# Reading an Interface: A Helical Binder on a Phosphotransfer Protein

The target is the histidine-containing phosphotransfer protein from the grass *Brachypodium distachyon*, possibly one domain of it. Such proteins relay phosphoryl groups between signalling partners.

Target: MDATQQLNALMENMFSTGLLDNEFNNLKLLQDSNNPNAVSEVIMIFCDDGEQTIAELAKLLNQPSVDYERVSTFAHKIMGASASVGAKRVRNTCTLLCDFCKDKNNHGCLNTLDSVWIEFDNLRNKFHTMIQIDHLIC

Starting binder, 87 residues: MSEEERARKLRELVRESREALKSLSNEDAKLAIEDMLDIIERRVNNGEVKPRTISRFKAYLELLKRIQFKDDDEAVALIEFIEEKLR

Predicted structure:
């Protein structure tokens, strides 16, 4: 299977398993001869920011007195970023985190944050594979 | 431009953009742009101010301007202000 076929198969898998939704196709519209690396550049920012945001959420939620306003701010930031790149599963789990934060349910927040990390890490690994295959084609 | 001079300019950009952000009426756009400014500030504080890092910021701003908030004239104007400062 050549690199183009591998990329297509990966993309089909990511859409069929719900890791991505159609917003990702809008991201692809940024890439042209003037911006040949736009998709990979956005993905790199998303992955790095997402990792840092999840780490900050974990720190906040493990404080003796939880600042739910700050938890809500970071949860909404990663939810919004996920929506922008079409990260459907990550966005959905972040929505649940926001719901638990609104209720000030610390146990629910911590359990949901574990789910956010799991979905984010899965997506991040597939994004890194996608970028590696795309680099071979270019 | 030295890395120190680039870092100084990026800190000034973040400061000016946060001030301009206060007048933005669309809360979704405000949150998205604030997140981008937080990313820039974190990178600057970590000493990560290479031109390739700037290229990534520009790509993300294009996503916000051309896709997410293309119909929000206030948001587009602020994003263009940030883009000009990144040149």
């Amino acid at each position: 299977m050549d690199a183009t076929q591998q990329l297509n198969a990966l993309m089909e898998n990511m859409f069929s398993t719900g890791l991505l939704d159609n917003e990702f196709n809008n991201l692809k519209l940024l890439q042209d001869s003037n911006n040949p690396n736009a998709v990979s550049e956005v993905i790199m920012i998303f992955c790095d920011d997402g990792e840092q945001t999840i780490a900050e959420l974990a720190k906040l939620l493990n404080q003796p007195s939880v600042d739910y306003e700050r938890v809500s701010t970071f949860a909404h930031k990663i939810m919004g970023a996920s929506a922008s790149v079409g990260a459907k599963r990550v966005r959905n789990t972040c929505t649940l985190l926001c719901d638990f934060c609104k209720d000030k349910n610390n146990h629910g927040c911590l359990n949901t944050l574990d789910s956010v990390w799991i979905e984010f890490d899965n997506l991040r690994n597939k994004f890194h594979t996608m970028i590696q295959i795309d680099h071979l084609i270019c | 431009m030295s890395e120190e001079e680039r870092a100084r300019k990026l800190r000034e950009l973040v400061r000016e953009s946060r001030e301009a952000l206060k007048s933005l009426s669309n809360e979704d756009a405000k949150l998205a742009i604030e997140d981008m400014l937080d990313i820039i500030e974190r990178r600057v504080n970590n000493g990560e101010v290479k031109p390739r890092t700037i290229s990534r910021f520009k790509a993300y701003l294009e996503l916000l301007k051309r896709i997410q908030f293309k119909d929000d004239d206030e948001a587009v104007a602020l994003i263009e202000f940030i883009e000009e400062k990144l040149r």

Structures and binding effects alike in this document are inferred by computation; none has been observed in an experiment.

## The site

The modelled site is a surface of target helices. Leu27, Leu30, Val42 and Ile45 give it an apolar centre, with Ser84 alongside. Glu41, Asp48 and Asp49 supply negative charge, and Lys77 supplies positive charge. The starting binder meets this surface with its second and third helices. Each variant below changes the current lead, which at first is the starting design.

## Helices 2 and 3 across the site

Q: On binder helix 2, Leu31 lightly touches the target's His76 and Lys77, while Arg43 packs against Asp48 and forms a salt bridge with it. Is complex formation with the target favoured or disfavoured by Leu31Asn + Arg43Glu?

A: Neither; formation is predicted to be about as good as before, and the current lead stays. Asn31 now packs on the target's Thr73, and Glu43 has no steady contact, probably because it shares Asp48's negative charge. Nearby, binder Asp35 replaces Asp38 as the salt-bridge partner of Lys77. The pair leaves open whether one replacement offsets the other.

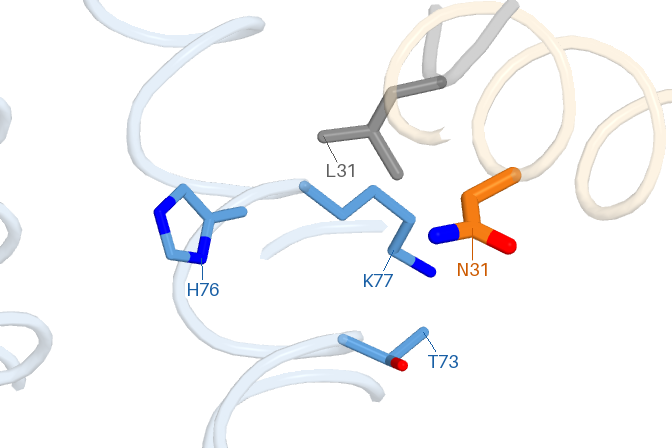
Close-up of Leu31Asn near the target's Thr73, His76 and Lys77, with the old side chain gray, the new one orange and the target's residues blue. Each close-up shows one of several predicted models, with close polar atoms joined by dashes; the discussion ignores those that don't recur across predictions.

Q: On binder helix 3, Arg66 packs on the target's Leu30 and Gln68 on its Ser84. Does Arg66Lys + Gln68Glu improve complementarity at the interface with the target?

A: No, binding is predicted to worsen by a wide margin, so the lead is unchanged. The model gives no reliable placement for this variant, so its contacts cannot explain the drop. Nor can this pair show which replacement matters more.

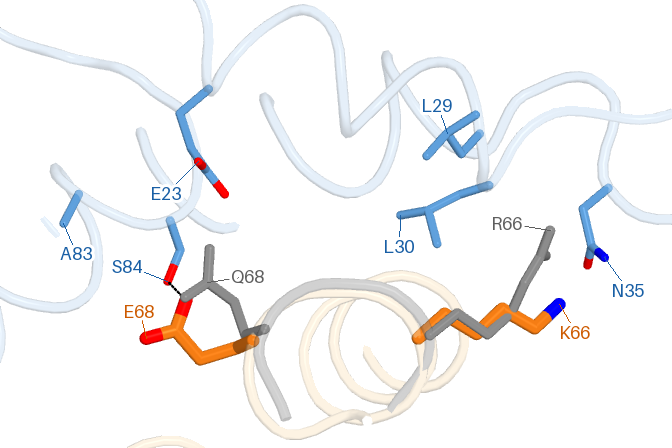
Close-up of Arg66Lys and Gln68Glu, with the target's Glu23, Leu29, Leu30, Asn35, Ala83 and Ser84.

Q: Leu31 lies lightly against the target's His76 and Lys77. Arg42 forms a salt bridge with Asp48 and packs on Gln52, and Arg56 packs on Glu41, Met44 and Ile45. Would you expect Leu31Gln + Arg42His + Arg56Lys to destabilise the binder–target complex?

A: Yes, the complex is likely destabilised, and strongly; the lead stays. Again there is no trustworthy pose to read. One possible factor is that histidine is often uncharged near neutral pH, making it a less dependable partner for Asp48 than arginine, but three replacements came together and none can be singled out.

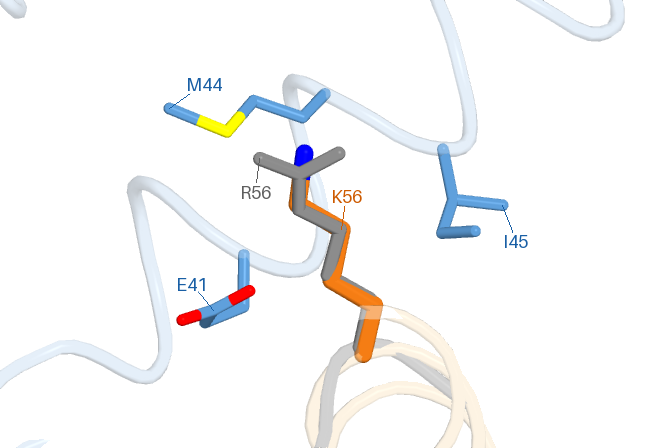
Close-up of Arg56Lys, laid onto the earlier design's pose, with the target's Glu41, Met44 and Ile45.

## Helix 3 against the apolar centre and Glu41

Q: Binder Leu63 sits in the middle of helix 3, packed on the target's Leu27, Leu30 and Ser84. Does Leu63Met reduce the binder's affinity for the target?

A: No, it is predicted to raise it, by a clear but not large step, and this variant becomes the current lead. Met63 keeps all three contacts and adds Val42. The likely reason is that methionine is longer and more flexible while still apolar. Other contacts shift too: Leu31 reaches Thr73 and Ile67 reaches Leu27, while Ile39 loses Ile45 and Arg42 loses Gln52.

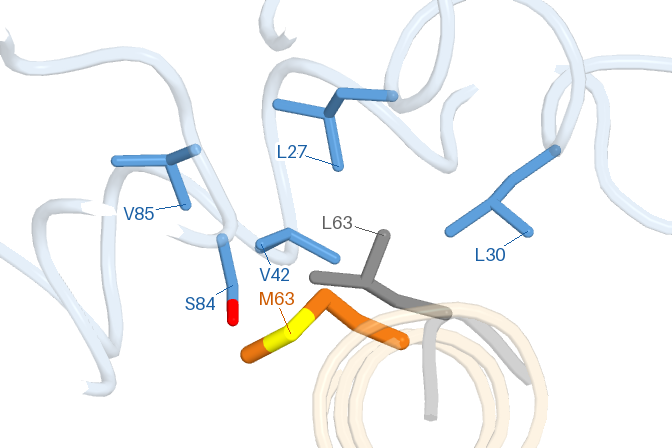
Close-up of Leu63Met, with the target's Leu27, Leu30, Val42, Ser84 and Val85.

Q: At the start of helix 3, binder Ser55 is only just within reach of the target's Glu41. Its neighbour Arg56 packs on Glu41, Met44 and Ile45 and forms a salt bridge with Glu41. I would be grateful to learn whether the Ser55Arg + Arg56Glu variant is expected to keep, gain or lose binding to the target.

A: Likely to gain binding, and by a large margin; it becomes the current lead. Arg55 now forms the salt bridge with Glu41, while Glu56 still packs on the same three residues. The inference is that position 55 offers Glu41 a well-placed opposite charge, though the two replacements are not separated. Arg42 also regains its packing on Gln52, and Tyr60 gains Phe46.

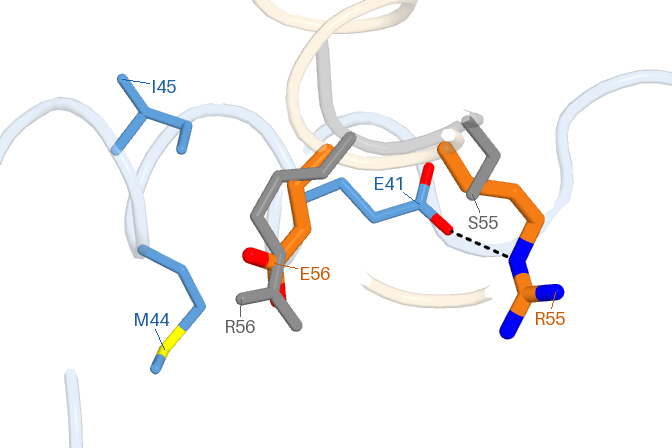
Close-up of Ser55Arg and Arg56Glu, with the target's Glu41, Met44 and Ile45.

## Asp35, Ile67 and the body of helix 3

Q: Binder Asp35 packs on the target's Lys77 and forms a salt bridge with it, but also lies close to the like-charged Asp49. Is the Asp35Asn variant an improvement over the current lead for binding the target?

A: No, it's predicted to be on par, and the lead stays. Asn35 still packs on Lys77 without the salt bridge. Neutral asparagine gives up the attraction to Lys77 and the repulsion from Asp49 together, so the two may roughly cancel.

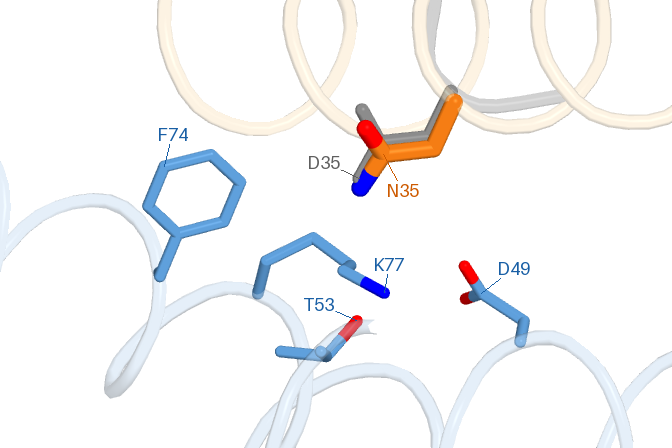
Close-up of Asp35Asn, with the target's Asp49, Thr53, Phe74 and Lys77.

Q: Binder Ile67 packs on the target's Leu27, Leu30 and Ser84. Is complex formation with the target favoured or disfavoured by Ile67Trp?

A: Disfavoured, strongly, according to the prediction; the lead stays. Trp67 holds Leu30 and picks up Asn26, but loses Leu27 and Ser84. Around it, Met63 exchanges Leu30 for Val85, Tyr60 loses Val42 and Arg42 loses Gln52. The large aromatic ring is probably too bulky here, pushing its neighbours out of place.

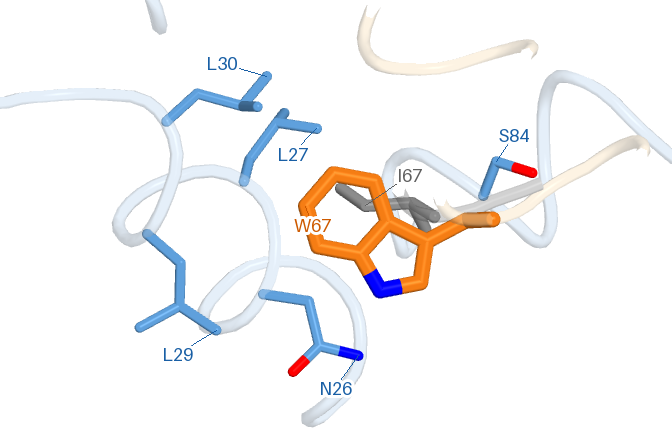
Close-up of Ile67Trp, with the target's Asn26, Leu27, Leu29, Leu30 and Ser84.

Q: Binder Phe57 packs on the target's Ile45, Ala59 on Glu41, and Glu62 lies lightly against Leu30. Does Phe57His + Ala59Pro + Glu62Arg improve complementarity at the interface with the target?

A: No, binding is predicted to worsen greatly, and the lead stays. Arg62 does gain contacts: packing on Leu30, a hydrogen bond to that residue's backbone and a salt bridge with Asp32. Pro59 also touches Ala38 as well as Glu41. Yet His57 has only a slight contact with Ile45, Arg55 loses its salt bridge with Glu41, and Glu56 loses Met44 and Ile45. Proline within a helix usually disturbs it, which may underlie these losses, though the trio cannot prove it.

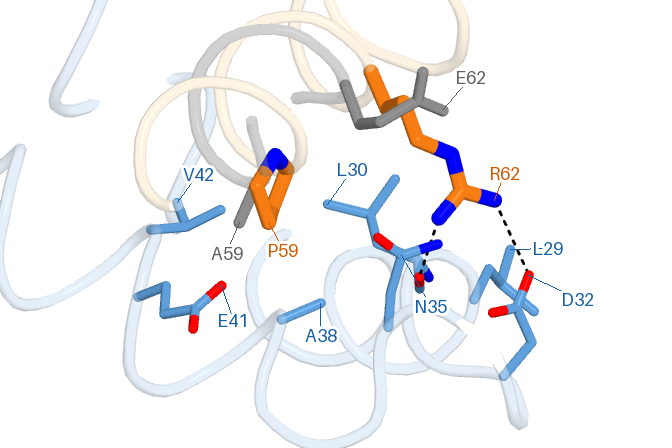
Close-up of Ala59Pro and Glu62Arg, with the target's Leu29, Leu30, Asp32, Asn35, Ala38, Glu41 and Val42.

## Leu31 and the apolar face of helix 3

Q: In the current lead, binder Leu31 packs on the target's Thr73 and Lys77, and Gln68 on Ser84. Would you expect Leu31Arg + Gln68Asn to destabilise the binder–target complex?

A: Yes, the complex is likely destabilised, by a large margin; the lead stays. Arg31 has only slight contact with His76 and Lys77, plausibly because it shares the positive charge of Lys77. Asn68 forms a hydrogen bond with Ser84, but Ile67 loses Leu27 and Ser84, and Tyr60 loses Phe46. The shares of the two replacements remain unknown.

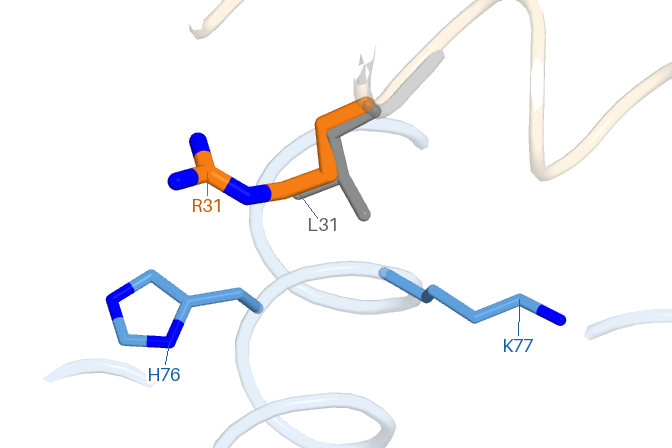
Close-up of Leu31Arg, with the old binder laid onto the new pose, and the target's His76 and Lys77.

Q: Binder Glu56 packs on the target's Glu41, Met44 and Ile45, Phe57 on Ile45, and Ile67 on Leu27, Leu30 and Ser84. Does Glu56Gln + Phe57Arg + Ile67Met reduce the binder's affinity for the target?

A: Yes, it is predicted to reduce it severely, and the lead stays. No dependable pose emerges, so the new contacts are unknown. Arg57 would put a charge where an apolar ring meets Ile45, a plausible contributor, but the three replacements are not separated.

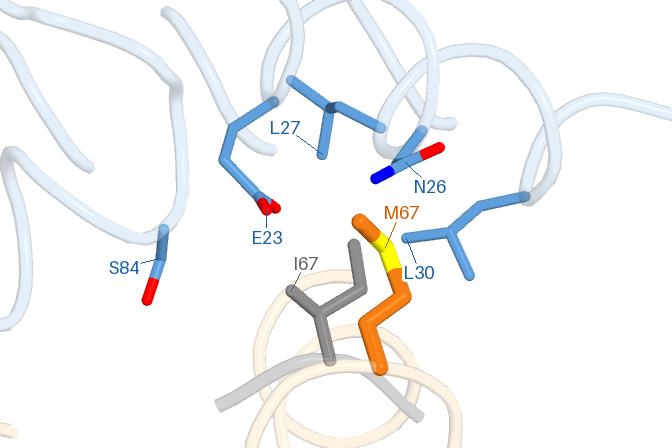
Close-up of Ile67Met, with the target's Glu23, Asn26, Leu27, Leu30 and Ser84.

Q: Binder Phe57 packs on the target's Ile45, Met63 on Leu27, Leu30 and Val42, and Arg66 on Leu30. I would be grateful to learn whether the Phe57Met + Met63Gly + Arg66Tyr variant is expected to keep, gain or lose binding to the target.

A: Likely to lose binding, and heavily; the lead stays. The pose is too uncertain to read. Glycine has no side chain to cover the apolar centre as Met63 does, which may account for part of the loss, but the other two replacements could contribute as well.

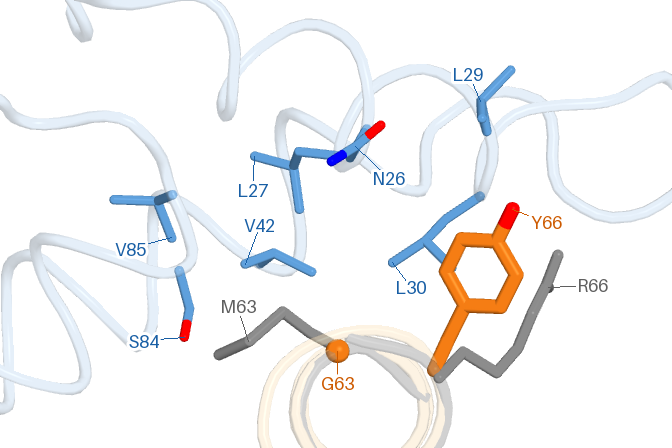
Close-up of Met63Gly and Arg66Tyr, laid onto the earlier design's pose, with the target's Asn26, Leu27, Leu29, Leu30, Val42, Ser84 and Val85.

Q: Binder Arg43 forms a salt bridge with the target's Asp48, Ile67 packs on Leu27, Leu30 and Ser84, and Gln68 packs on Ser84. Is the Arg43Trp + Ile67Val + Gln68Leu variant an improvement over the current lead for binding the target?

A: No, it's a predicted step backward, plain rather than drastic, and the lead stays. Trp43 packs on Ile45 instead of pairing with Asp48, Leu68 remains on Ser84, and Val67 touches only Leu30. Valine's smaller side chain may cover less of the apolar centre. Phe57 also loses Ile45, and Arg42 its hydrogen bond to Gln52; the blame cannot be divided.

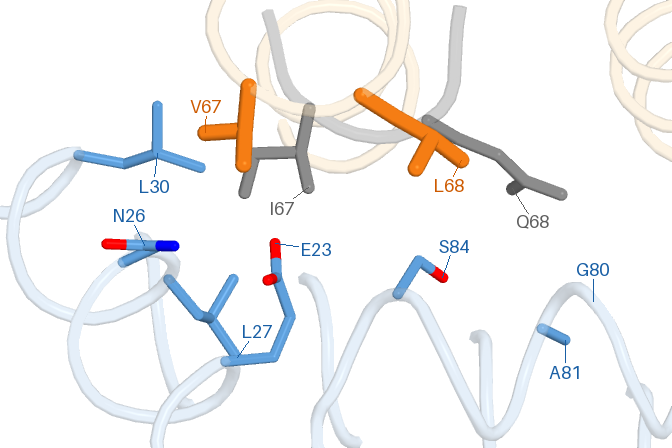
Close-up of Ile67Val and Gln68Leu, with the target's Glu23, Asn26, Leu27, Leu30, Gly80, Ala81 and Ser84.

## Charged positions, and some away from the surface

Q: Binder Arg66 packs on the target's Leu30. Is complex formation with the target favoured or disfavoured by Arg66Lys alone?

A: Neither; formation is predicted to be essentially unaffected, and the lead stays. Lys66 also packs on Leu30, and it is likewise long and positively charged, which probably explains the tie. This casts suspicion on Gln68Glu in the earlier pair, though that pair was tried on a different lead.

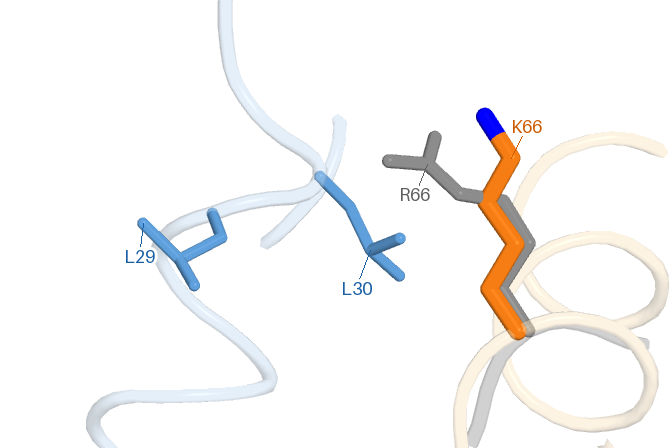
Close-up of Arg66Lys, with the target's Leu29 and Leu30.

Q: Binder Arg43 forms a salt bridge with the target's Asp48. Does Arg43Lys improve complementarity at the interface with the target?

A: No, binding is predicted to be practically unchanged, so the lead stays. Lys43 makes only slight contact with Asp48. It keeps the positive charge, and the close salt bridge seems to add little to the prediction.

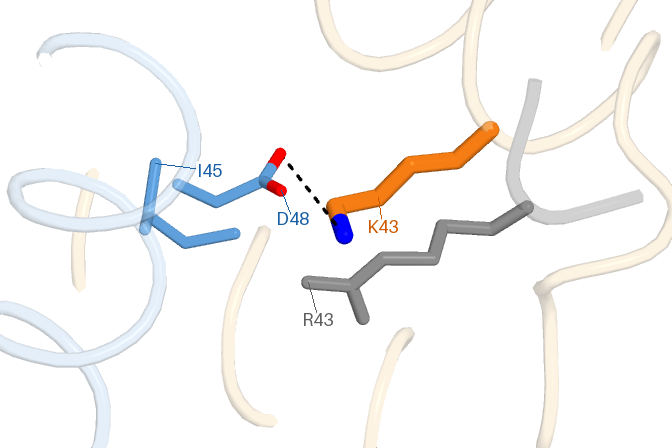
Close-up of Arg43Lys, with the target's Ile45 and Asp48.

Q: Binder Ser17 in helix 1, Glu48 in a loop and Pro51 in helix 3 have no steady contact with the target. Would you expect Ser17Gly + Glu48Asp + Pro51Ala to destabilise the binder–target complex?

A: No, the complex is likely stabilised, by a clear margin, and this variant becomes the current lead. The three new residues do not touch the target either. Elsewhere, Glu34 packs on Lys77 and forms a salt bridge with it, and Asp38 takes over the salt bridge from Asp35; Leu31 loses Thr73, and Arg42 its hydrogen bond to Gln52. These mixed shifts do not clearly explain the gain, and no single replacement can be credited.

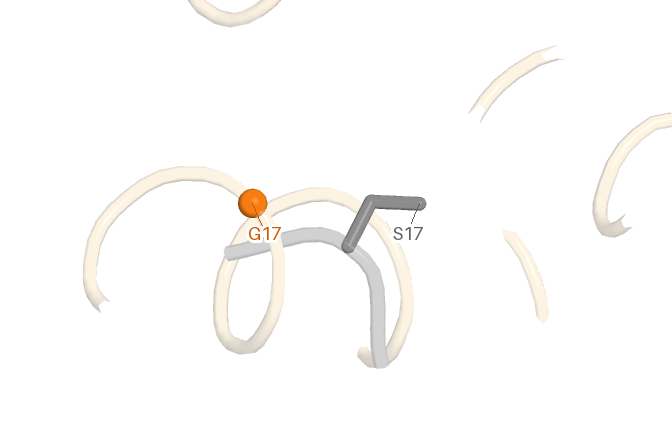
Close-up of Ser17Gly, with no target residue close enough to be drawn.

Q: Binder Asp35 packs on the target's Lys77 and lies near the like-charged Asp49, while Arg43 forms a salt bridge with Asp48. Does Asp35Arg + Arg43Lys reduce the binder's affinity for the target?

A: Yes, it is predicted to reduce it sharply, and the lead stays. No reliable pose is available. Since Arg43Lys alone made no real difference on the previous lead, Asp35Arg is the likelier culprit: it would set a positive charge beside Lys77.

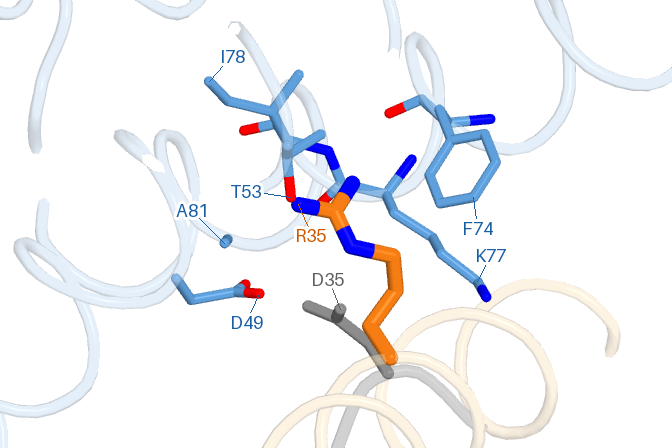
Close-up of Asp35Arg, laid onto the earlier design's pose, with the target's Asp49, Thr53, Phe74, Lys77, Ile78 and Ala81.

Q: Binder Glu56 packs on the target's Glu41 and Ile45. I would be grateful to learn whether the Glu56Gln variant is expected to keep, gain or lose binding to the target.

A: Likely to keep it, with no meaningful predicted difference; the lead stays. Gln56 packs on the same two residues. Glutamine is nearly the same size as glutamate, so packing probably matters more here than the negative charge.

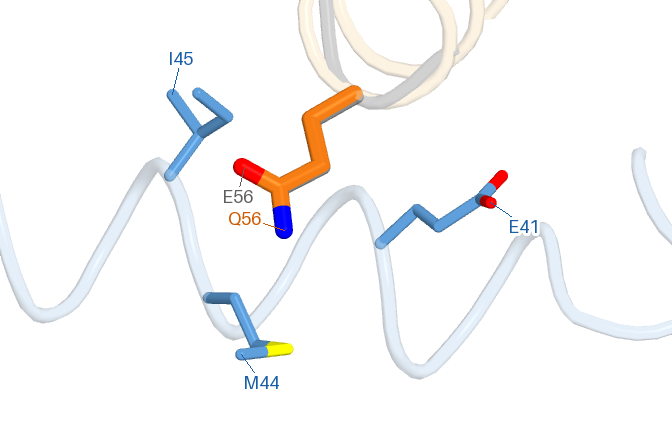
Close-up of Glu56Gln, with the target's Glu41, Met44 and Ile45.

## The overall best

The best design is the one carrying Leu63Met, Ser55Arg + Arg56Glu and Ser17Gly + Glu48Asp + Pro51Ala. It is predicted to bind far better than the starting design.

Final design: MSEEERARKLRELVREGREALKSLSNEDAKLAIEDMLDIIERRVNNGDVKARTIREFKAYLEMLKRIQFKDDDEAVALIEFIEEKLR

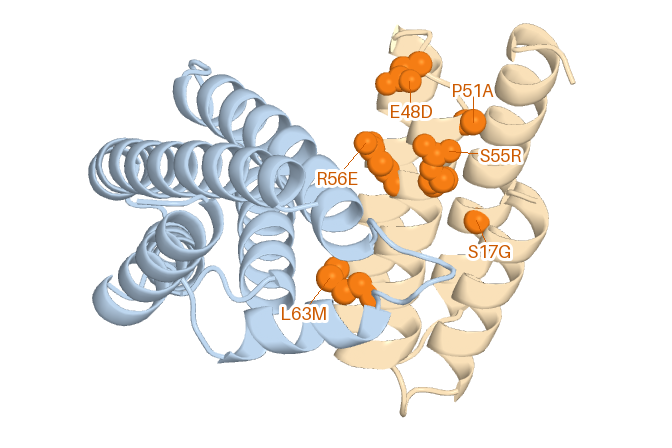
The whole final complex, with the target pale blue, the binder pale orange and the side chains that differ from the start shown as orange spheres.

## What this target wants from a binder

The predictions favor an apolar core on helix 3. Position 63 wants a long, flexible apolar side chain: methionine outdoes leucine, and glycine appears only in a failed combination. Position 67 suits isoleucine; tryptophan alone is costly, while methionine and valine occur only in losing groups. Phe57 is best kept, since every variant replacing it loses, though never on its own.

Around that core, charge should complement the target. Arginine at 55, with glutamate at 56, appears to suit Glu41, and glutamine serves equally well at 56. Near Lys77, position 35 accepts aspartate or asparagine, while arginine there is probably harmful. Arginine and lysine are interchangeable at 66, and also at 43. Gln68, beside Ser84, is safest left alone, because glutamate, asparagine and leucine all appear in losing combinations.

The predictions advise against bulky aromatics at 67, and they urge caution about added positive charge near Lys77 and proline within helix 3. Positions that never touch the target still deserve attention, since one clear predicted gain came from three of them together, for reasons the contacts leave open.